# Side-chain changes in a nanobody against a RelE/StbE family toxin

Target, a bacterial type II toxin-antitoxin mRNA interferase of the RelE/StbE family: MVLFLTKTFQKNFQKLPKNIQTKVENSLRKIHLNPYTGKKLLGELEGEFSFRLGKYRIIYFIYREKNIWIETVRHRKDVYKKK

Starting nanobody: QVQLAETGGGLVQPGGARTLSCAASESISSMQSTGWYRQAPGKPRELVAEIFQVGIKLYGDSLKGRFTISRDNAANTVNLQMNNLAPEDTALYYCNAKYAKGRNPDQYWGQGTQVTVSS

The predicted pose of the binder on its target:
Amino acid sequence: MVLFLTKTFQKNFQKLPKNIQTKVENSLRKIHLNPYTGKKLLGELEGEFSFRLGKYRIIYFIYREKNIWIETVRHRKDVYKKK
Amino acid sequence: QVQLAETGGGLVQPGGARTLSCAASESISSMQSTGWYRQAPGKPRELVAEIFQVGIKLYGDSLKGRFTISRDNAANTVNLQMNNLAPEDTALYYCNAKYAKGRNPDQYWGQGTQVTVSS
Repeated sequence: MVLFLTKTFQKNFQKLPKNIQTKVENSLRKIHLNPYTGKKLLGELEGEFSFRLGKYRIIYFIYREKNIWIETVRHRKDVYKKK
Repeated sequence: QVQLAETGGGLVQPGGARTLSCAASESISSMQSTGWYRQAPGKPRELVAEIFQVGIKLYGDSLKGRFTISRDNAANTVNLQMNNLAPEDTALYYCNAKYAKGRNPDQYWGQGTQVTVSS
């Protein structure tokens, strides 16, 4: 499978503290090795996943069982925030 | 439309070192990622190393820290330093570039350069 980073993820990532950036990089390696290691968020048709990293979450989905799209990395509170 | 040209392949002795270089026809700083894949005969293509625009690097599992990816923006190349080469590293090495565009991103591949590790 091939891993892609969205512009939104890249922007979020650059704002993170350096120690968290390192942990995110390690998390991406784990997701790349086994994309199903994250928690499936809902029974949604898109198959979105959440990988837990302390108080942060990495949100991603798997497109056509070939591509892993890393959509965002956000504080846990912000991921579940309704607007 | 992006052309990628690999150089640096060839015959190398076990324990040796080699640097692969990939020149791109467009600015690598505008790509989502650039990297190296390899394929040995009878095996699937596998990730060797990938460097993303924000500086994140991913390496293949079997490399044990022997390989290092870097970018040279001035030369517009992405480079793979390979150390302590072994026969299992014998493969055709491909340069890859990706643009993130919707759900069907553009990918570009070079023709590949052969690295052969033998005594």

The target site combines strand residues, including L3, F4, L5 and W69, with helical residues, including Q10, F13, E25, L28 and R29. The nanobody's CDR2 lies against the helices and L3 and L5, while CDR1 and CDR3 meet at target F4.

All structures and binding outcomes here are computed predictions, with no assay behind them. Numbering runs sequentially along each chain, without an antibody scheme. Each round changes the current lead, the best nanobody so far, and is compared with it.

## Round 1: Q32F and L58V

Problem: Q32 in CDR1 touches target F4, and L58 in CDR2 touches target L3, L28 and R29. Are Q32F and L58V predicted to strengthen or weaken binding?

Solution: They are predicted to weaken it. F32 adds target L5, but V58 loses target R29. Despite new backbone hydrogen bonds, packing on target F13 and W69 is also lost, so the cost may be distributed.

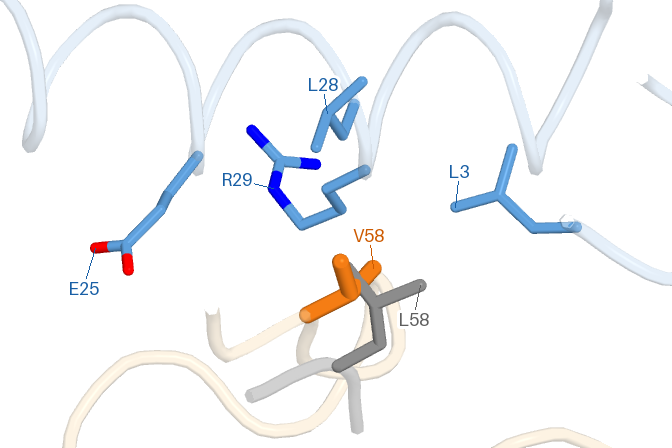
L58V near target L3, L28 and R29, with the old side chain gray, the new one orange and target residues blue. In every panel, a dashed line is a polar contact in that particular model; a bond that most other predictions lack is treated as absent in the text.

## Round 2: I56V

Problem: I56 in CDR2 nestles among target F9, F13, E25 and L28. Should I56V be adopted?

Solution: No; it is predicted to undermine binding. V56 touches only target L5 and F13. One carbon shorter, it probably underfills this largely hydrophobic pocket.

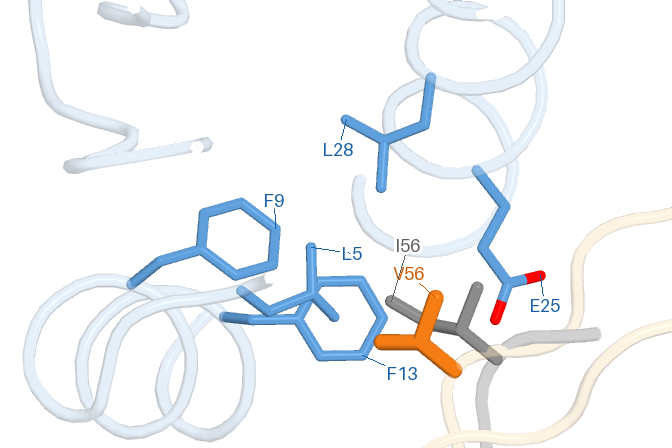
I56V among target L5, F9, F13, E25 and L28.

## Round 3: Q32L and N104S

Problem: Q32 rests on target F4, while N104 in CDR3 grazes target Y63. How do Q32L and N104S affect predicted affinity?

Solution: Predicted affinity decreases. L32 only brushes target L5 and Q10, and S104 finds no lasting partner. Losing the F4 contact may contribute.

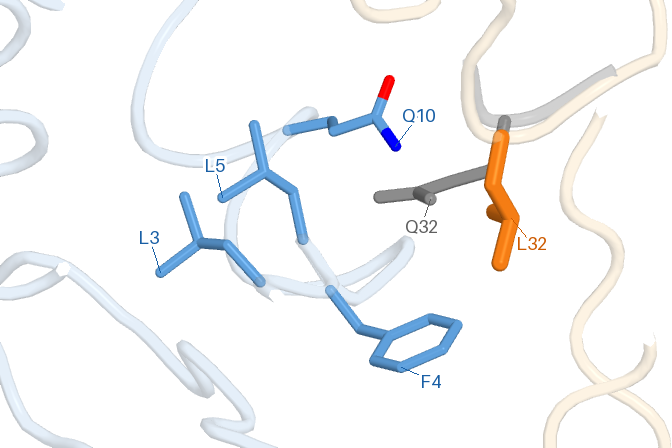
Q32L beside target F4, L5 and Q10.

## Round 4: Q32N and V54Q

Problem: Q32 contacts target F4, and V54 in CDR2 sits against target Q10, F13 and Q14. If the current lead acquires Q32N and V54Q, which way does predicted binding move?

Solution: Downward, most likely. N32 makes only glancing contacts. Q54 gains a backbone hydrogen bond to target Q10 but leaves F13 and Q14, suggesting that a long polar side chain fits poorly here.

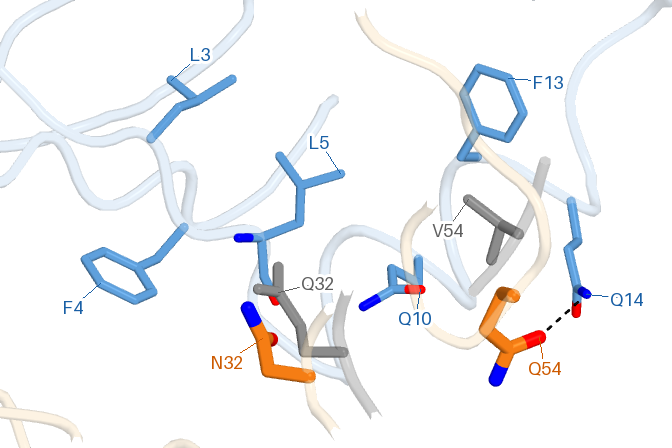
V54Q and Q32N with target F4, Q10, F13 and Q14.

## Round 5: Q32L and L58G

Problem: Q32 meets target F4, and L58 spans target L3, L28 and R29. Are Q32L and L58G predicted to strengthen or weaken binding?

Solution: They are predicted to weaken it greatly, and no reliable pose emerges. Q32L accompanies a milder loss in round 3, which casts suspicion on removing the side chain at 58.

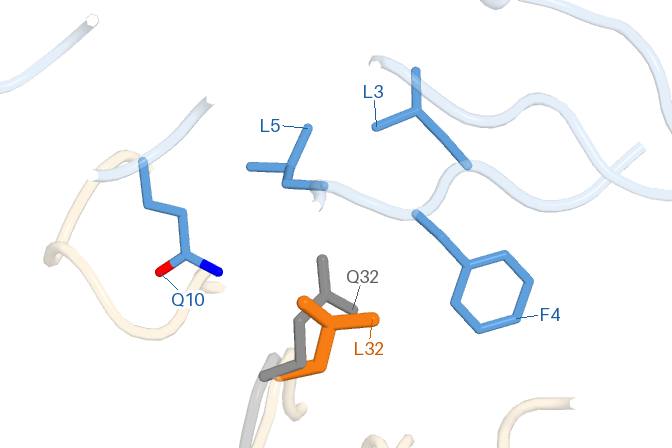
Q32L near target F4, L5 and Q10, with the variant overlaid on the earlier design's pose.

## Round 6: F52Y

Problem: F52 in CDR2 lies on target L3 and L5. Is F52Y worth adopting?

Solution: It is optional; predicted binding seems unaffected, and the lead keeps F52. Y52 preserves both contacts and hydrogen-bonds to the backbone of target L3, while binder L58 loses target R29. Gain and loss may cancel.

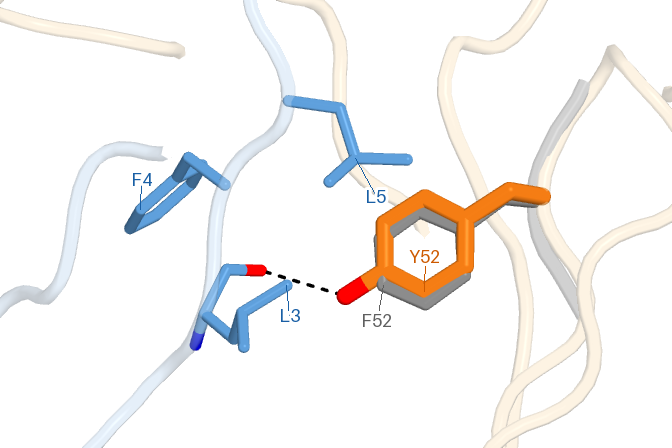
F52Y against target L3, F4 and L5.

## Round 7: Q32Y and Y99R

Problem: Q32 touches target F4, whereas Y99 in CDR3 has no consistent target contact. What do Q32Y and Y99R do to predicted affinity?

Solution: Predicted affinity falls sharply, and the complex cannot be modelled with confidence. Y32 might crowd the interface, or Y99 might support its own loop; the contacts cannot say.

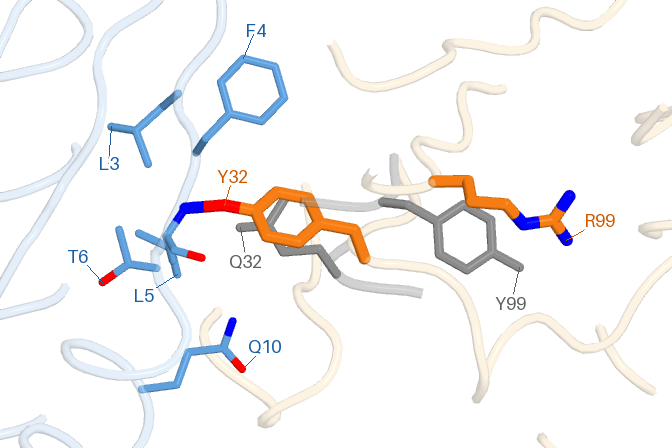
Q32Y and Y99R near target F4, L5 and Q10.

## Round 8: I56M and P105E

Problem: I56 contacts target F9, F13, E25 and L28, and P105 in CDR3 rests on target F4 and W69. Where would I56M and P105E move predicted binding?

Solution: Far downward, most likely. M56 trades target F9 for L5, and E105 leaves target W69 while hydrogen-bonding to N67. A new salt bridge from binder R103 to target E71 does not compensate. Placing a charge beside the aromatic rings may be costly.

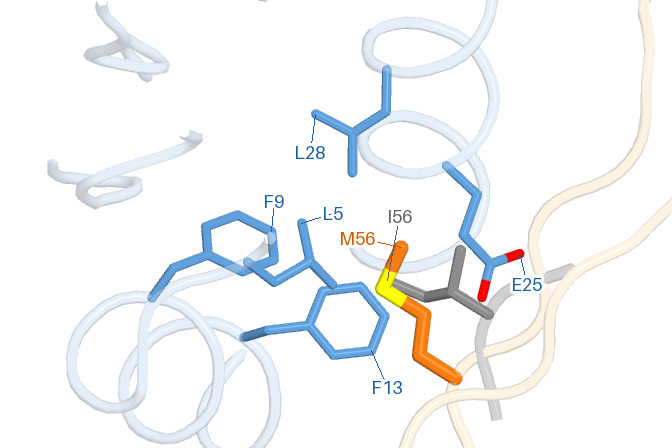
I56M among target L5, F9, F13, E25 and L28.

## Round 9: A100I

Problem: A100 in CDR3 touches target W69. Is A100I predicted to strengthen or weaken binding?

Solution: It is predicted to strengthen it, and the variant becomes the current lead. I100 has the same partner, but its larger hydrophobic side chain probably covers more of the indole ring.

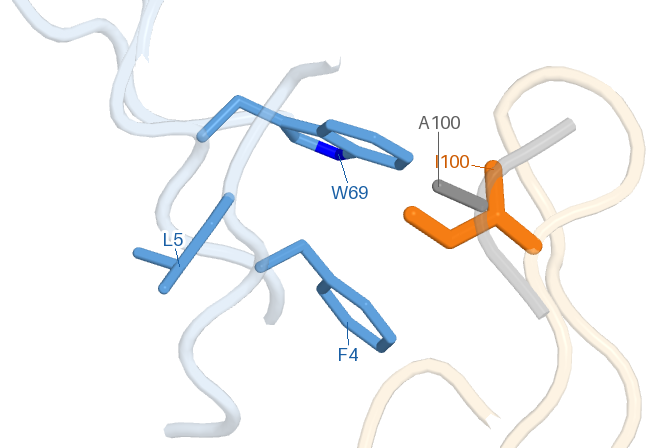
A100I beside target F4, L5 and W69.

## Round 10: Q32D and R103Y

Problem: Q32 lies against target F4, and R103 in CDR3 against target F61 and Y63. Should Q32D and R103Y be adopted?

Solution: Yes; they are predicted to boost binding, and both join the lead. D32 forms a salt bridge with target K7, Y103 rests on target F61 and W69, and binder I100 now reaches target F4. Charge pairing and aromatic packing may both help, though neither change is tested alone.

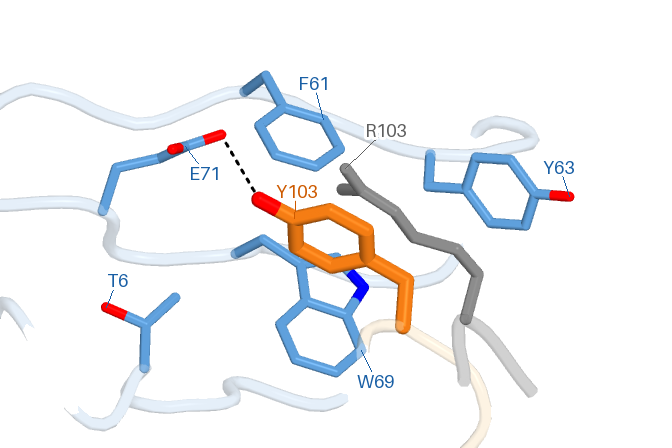
R103Y with target F61, Y63, W69 and E71.

## Round 11: K98S and Y103W

Problem: K98 in CDR3 leans on target F4, and Y103 on target F61 and W69. How do K98S and Y103W affect predicted affinity?

Solution: Predicted affinity decreases. W103 adds target Y63, but S98 scarcely reaches target F4, which lysine's long carbon chain presumably covers better. Binder K57 also loses its backbone hydrogen bonds, despite new framework contacts nearby.

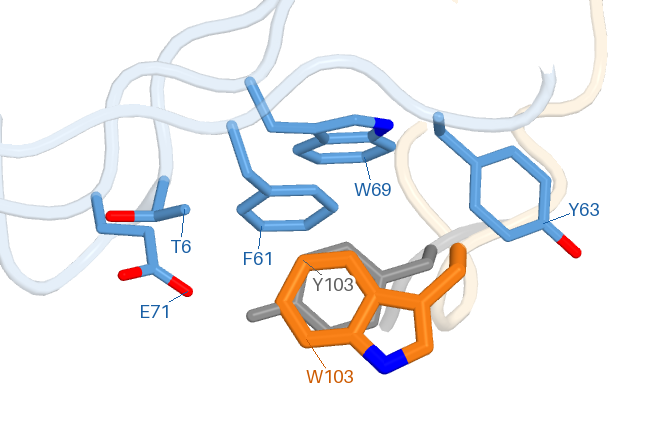
Y103W with target F61, Y63, W69 and E71.

## Round 12: I56Y and I100V

Problem: I56 now contacts target L5, F9, F13, E25 and L28, while I100 covers target F4 and W69. Which way would I56Y and I100V move predicted binding?

Solution: Steeply downward, most likely. Y56 hydrogen-bonds to the backbone of target E25 but abandons L5, F9 and F13, and V100 loses target F4. Binder K57's backbone bonds disappear too. Tyrosine may be too bulky for its pocket, and valine too short for its patch.

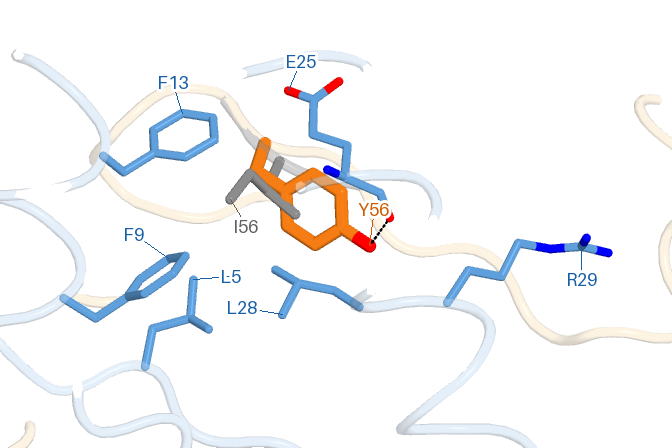
I56Y near target F9, F13, E25 and L28.

## Round 13: D32Y and V54I

Problem: D32 pairs with target K7, and V54 touches target Q10, F13 and Q14. Are D32Y and V54I predicted to strengthen or weaken binding?

Solution: They are predicted to weaken it greatly. Y32 gains target F4 and L5, including a hydrogen bond to the L5 backbone, but forfeits the salt bridge. I54 keeps only target Q10, suggesting little room for growth there.

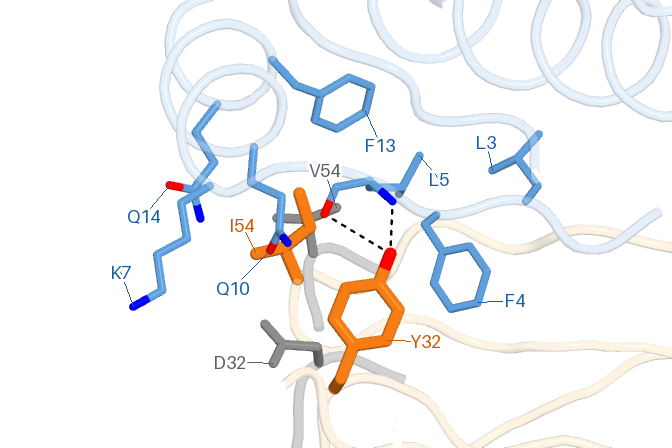
V54I and D32Y with target F4, K7, Q10 and F13.

## Round 14: K57A and G102L

Problem: K57 in CDR2 makes backbone hydrogen bonds with target E25 and R29, and G102 in CDR3 skims target W69. Should K57A and G102L be adopted?

Solution: No; they are predicted to undermine binding. Neither new residue holds a target contact. Alanine retains the backbone groups, so the lost bonds may reflect a change in loop position.

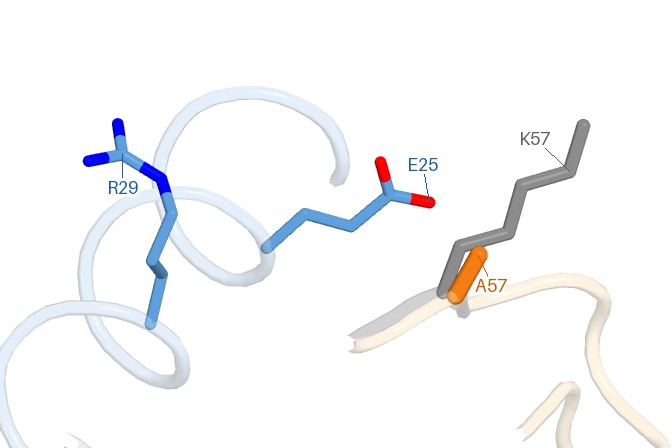
K57A beside target E25 and R29.

## Round 15: K57T and P105V

Problem: K57 bonds through its backbone to target E25 and R29, and P105 sits on target F4 and W69. What do K57T and P105V do to predicted affinity?

Solution: Predicted affinity increases, and both changes enter the lead. T57 keeps the backbone bonds and adds side-chain hydrogen bonds to both partners. V105 retains both aromatic contacts, and binder Y103 now packs against target E71. The threonine hydroxyl is a plausible cause, but valine may share the credit.

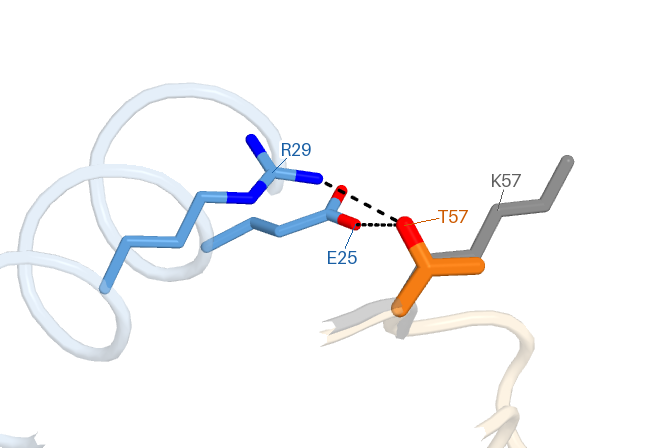
K57T beside target E25 and R29.

## Round 16: F52E and Y103F

Problem: F52 covers target L3 and L5. Y103 contacts target F61, W69 and E71, hydrogen-bonding to E71. Where would F52E and Y103F move predicted binding?

Solution: Far downward, most likely, with no trustworthy pose. Burying a carboxylate against two leucines is probably costly, and F103 lacks the hydrogen-bonding hydroxyl. Their effects cannot be separated.

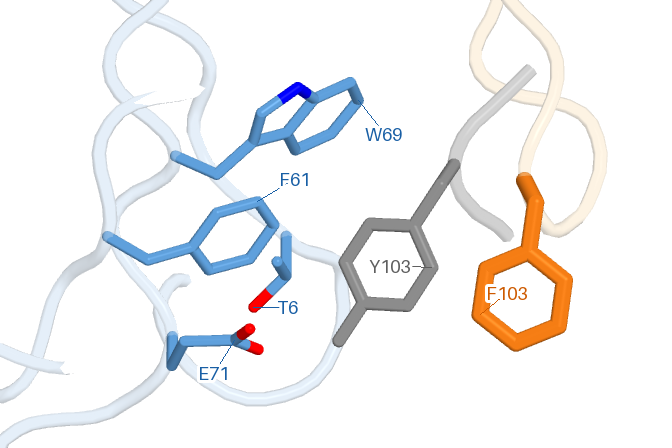
Y103F near target F61, W69 and E71, with the variant overlaid on the earlier design's pose.

## Round 17: I28V and M31F

Problem: I28 and M31 in CDR1 have no persistent target contacts. Are I28V and M31F predicted to strengthen or weaken binding?

Solution: Neither; predicted binding stays about the same, and the lead is unchanged. The replacements also stay clear of the target, which probably explains the tolerance.

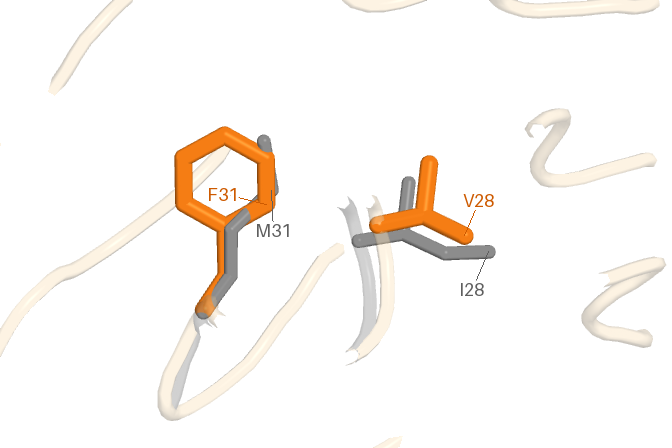
I28V and M31F, with no target residue near enough to draw.

## Round 18: Q53T and V54Q

Problem: Q53 in CDR2 grazes target Q10, and V54 rests on target Q10, F13 and Q14. Should Q53T and V54Q be adopted?

Solution: No; they are predicted to undermine binding severely. T53 still only grazes target Q10, while Q54 gains backbone hydrogen bonds to target Q10 and Q14 but loses F13. The pose shifts, breaking binder D32's salt bridge. As in round 4, glutamine appears a poor substitute for valine.

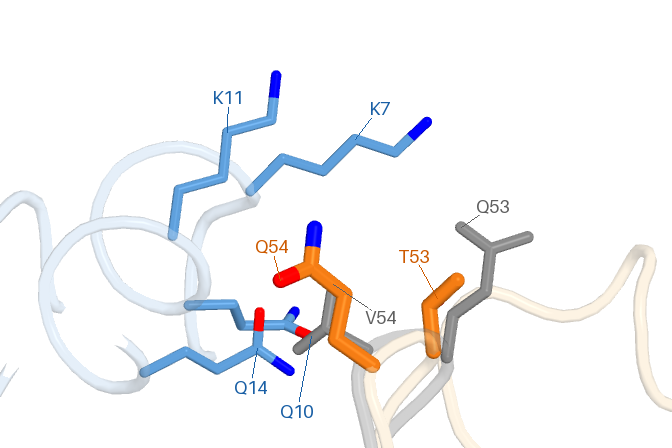
V54Q and Q53T near target K7, Q10 and Q14, with the old binder overlaid on the new pose.

## The resulting design

The best design is the lead from round 15, carrying Q32D, K57T, A100I, R103Y and P105V. It is predicted to bind far better than the start, with a confidently modelled interface.

Final nanobody: QVQLAETGGGLVQPGGARTLSCAASESISSMDSTGWYRQAPGKPRELVAEIFQVGITLYGDSLKGRFTISRDNAANTVNLQMNNLAPEDTALYYCNAKYIKGYNVDQYWGQGTQVTVSS

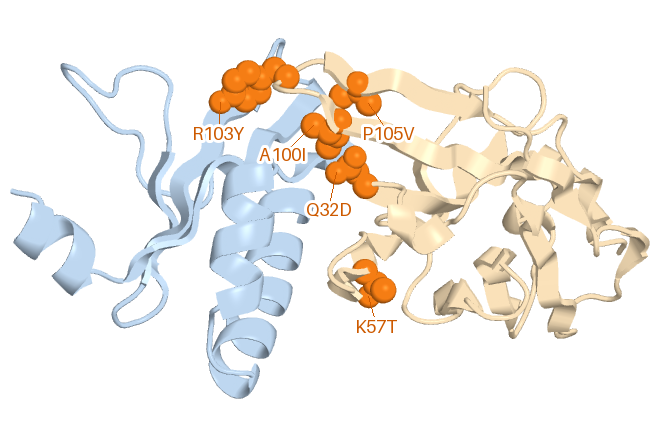
The final complex, with the target pale blue, the binder pale orange and side chains that differ from the start as orange spheres.

## What this target wants from a binder

The predictions favor closely fitted hydrophobic side chains in CDR2: an aromatic ring at 52 over target L3 and L5, compact valine at 54 against target F13, isoleucine at 56 reaching target F9, F13 and L28, and leucine at 58 spanning target L3 and R29. In CDR3, they favor covering target F4 and W69 with isoleucine at 100 and valine at 105, with lysine at 98 also against F4.

The favored polar groups have specific partners: aspartate at 32 for target K7, threonine at 57 for target E25 and R29, and tyrosine at 103 for target E71. Each arrives alongside another change, so its individual value remains an inference.

The predictions argue against shrinking 56, 58, 98 or 100, enlarging 54 or 56, and placing acidic side chains on the hydrophobic surfaces facing 52 and 105. Most of these warnings also rest on paired changes. An added hydrogen bond does not appear to repay lost hydrophobic packing.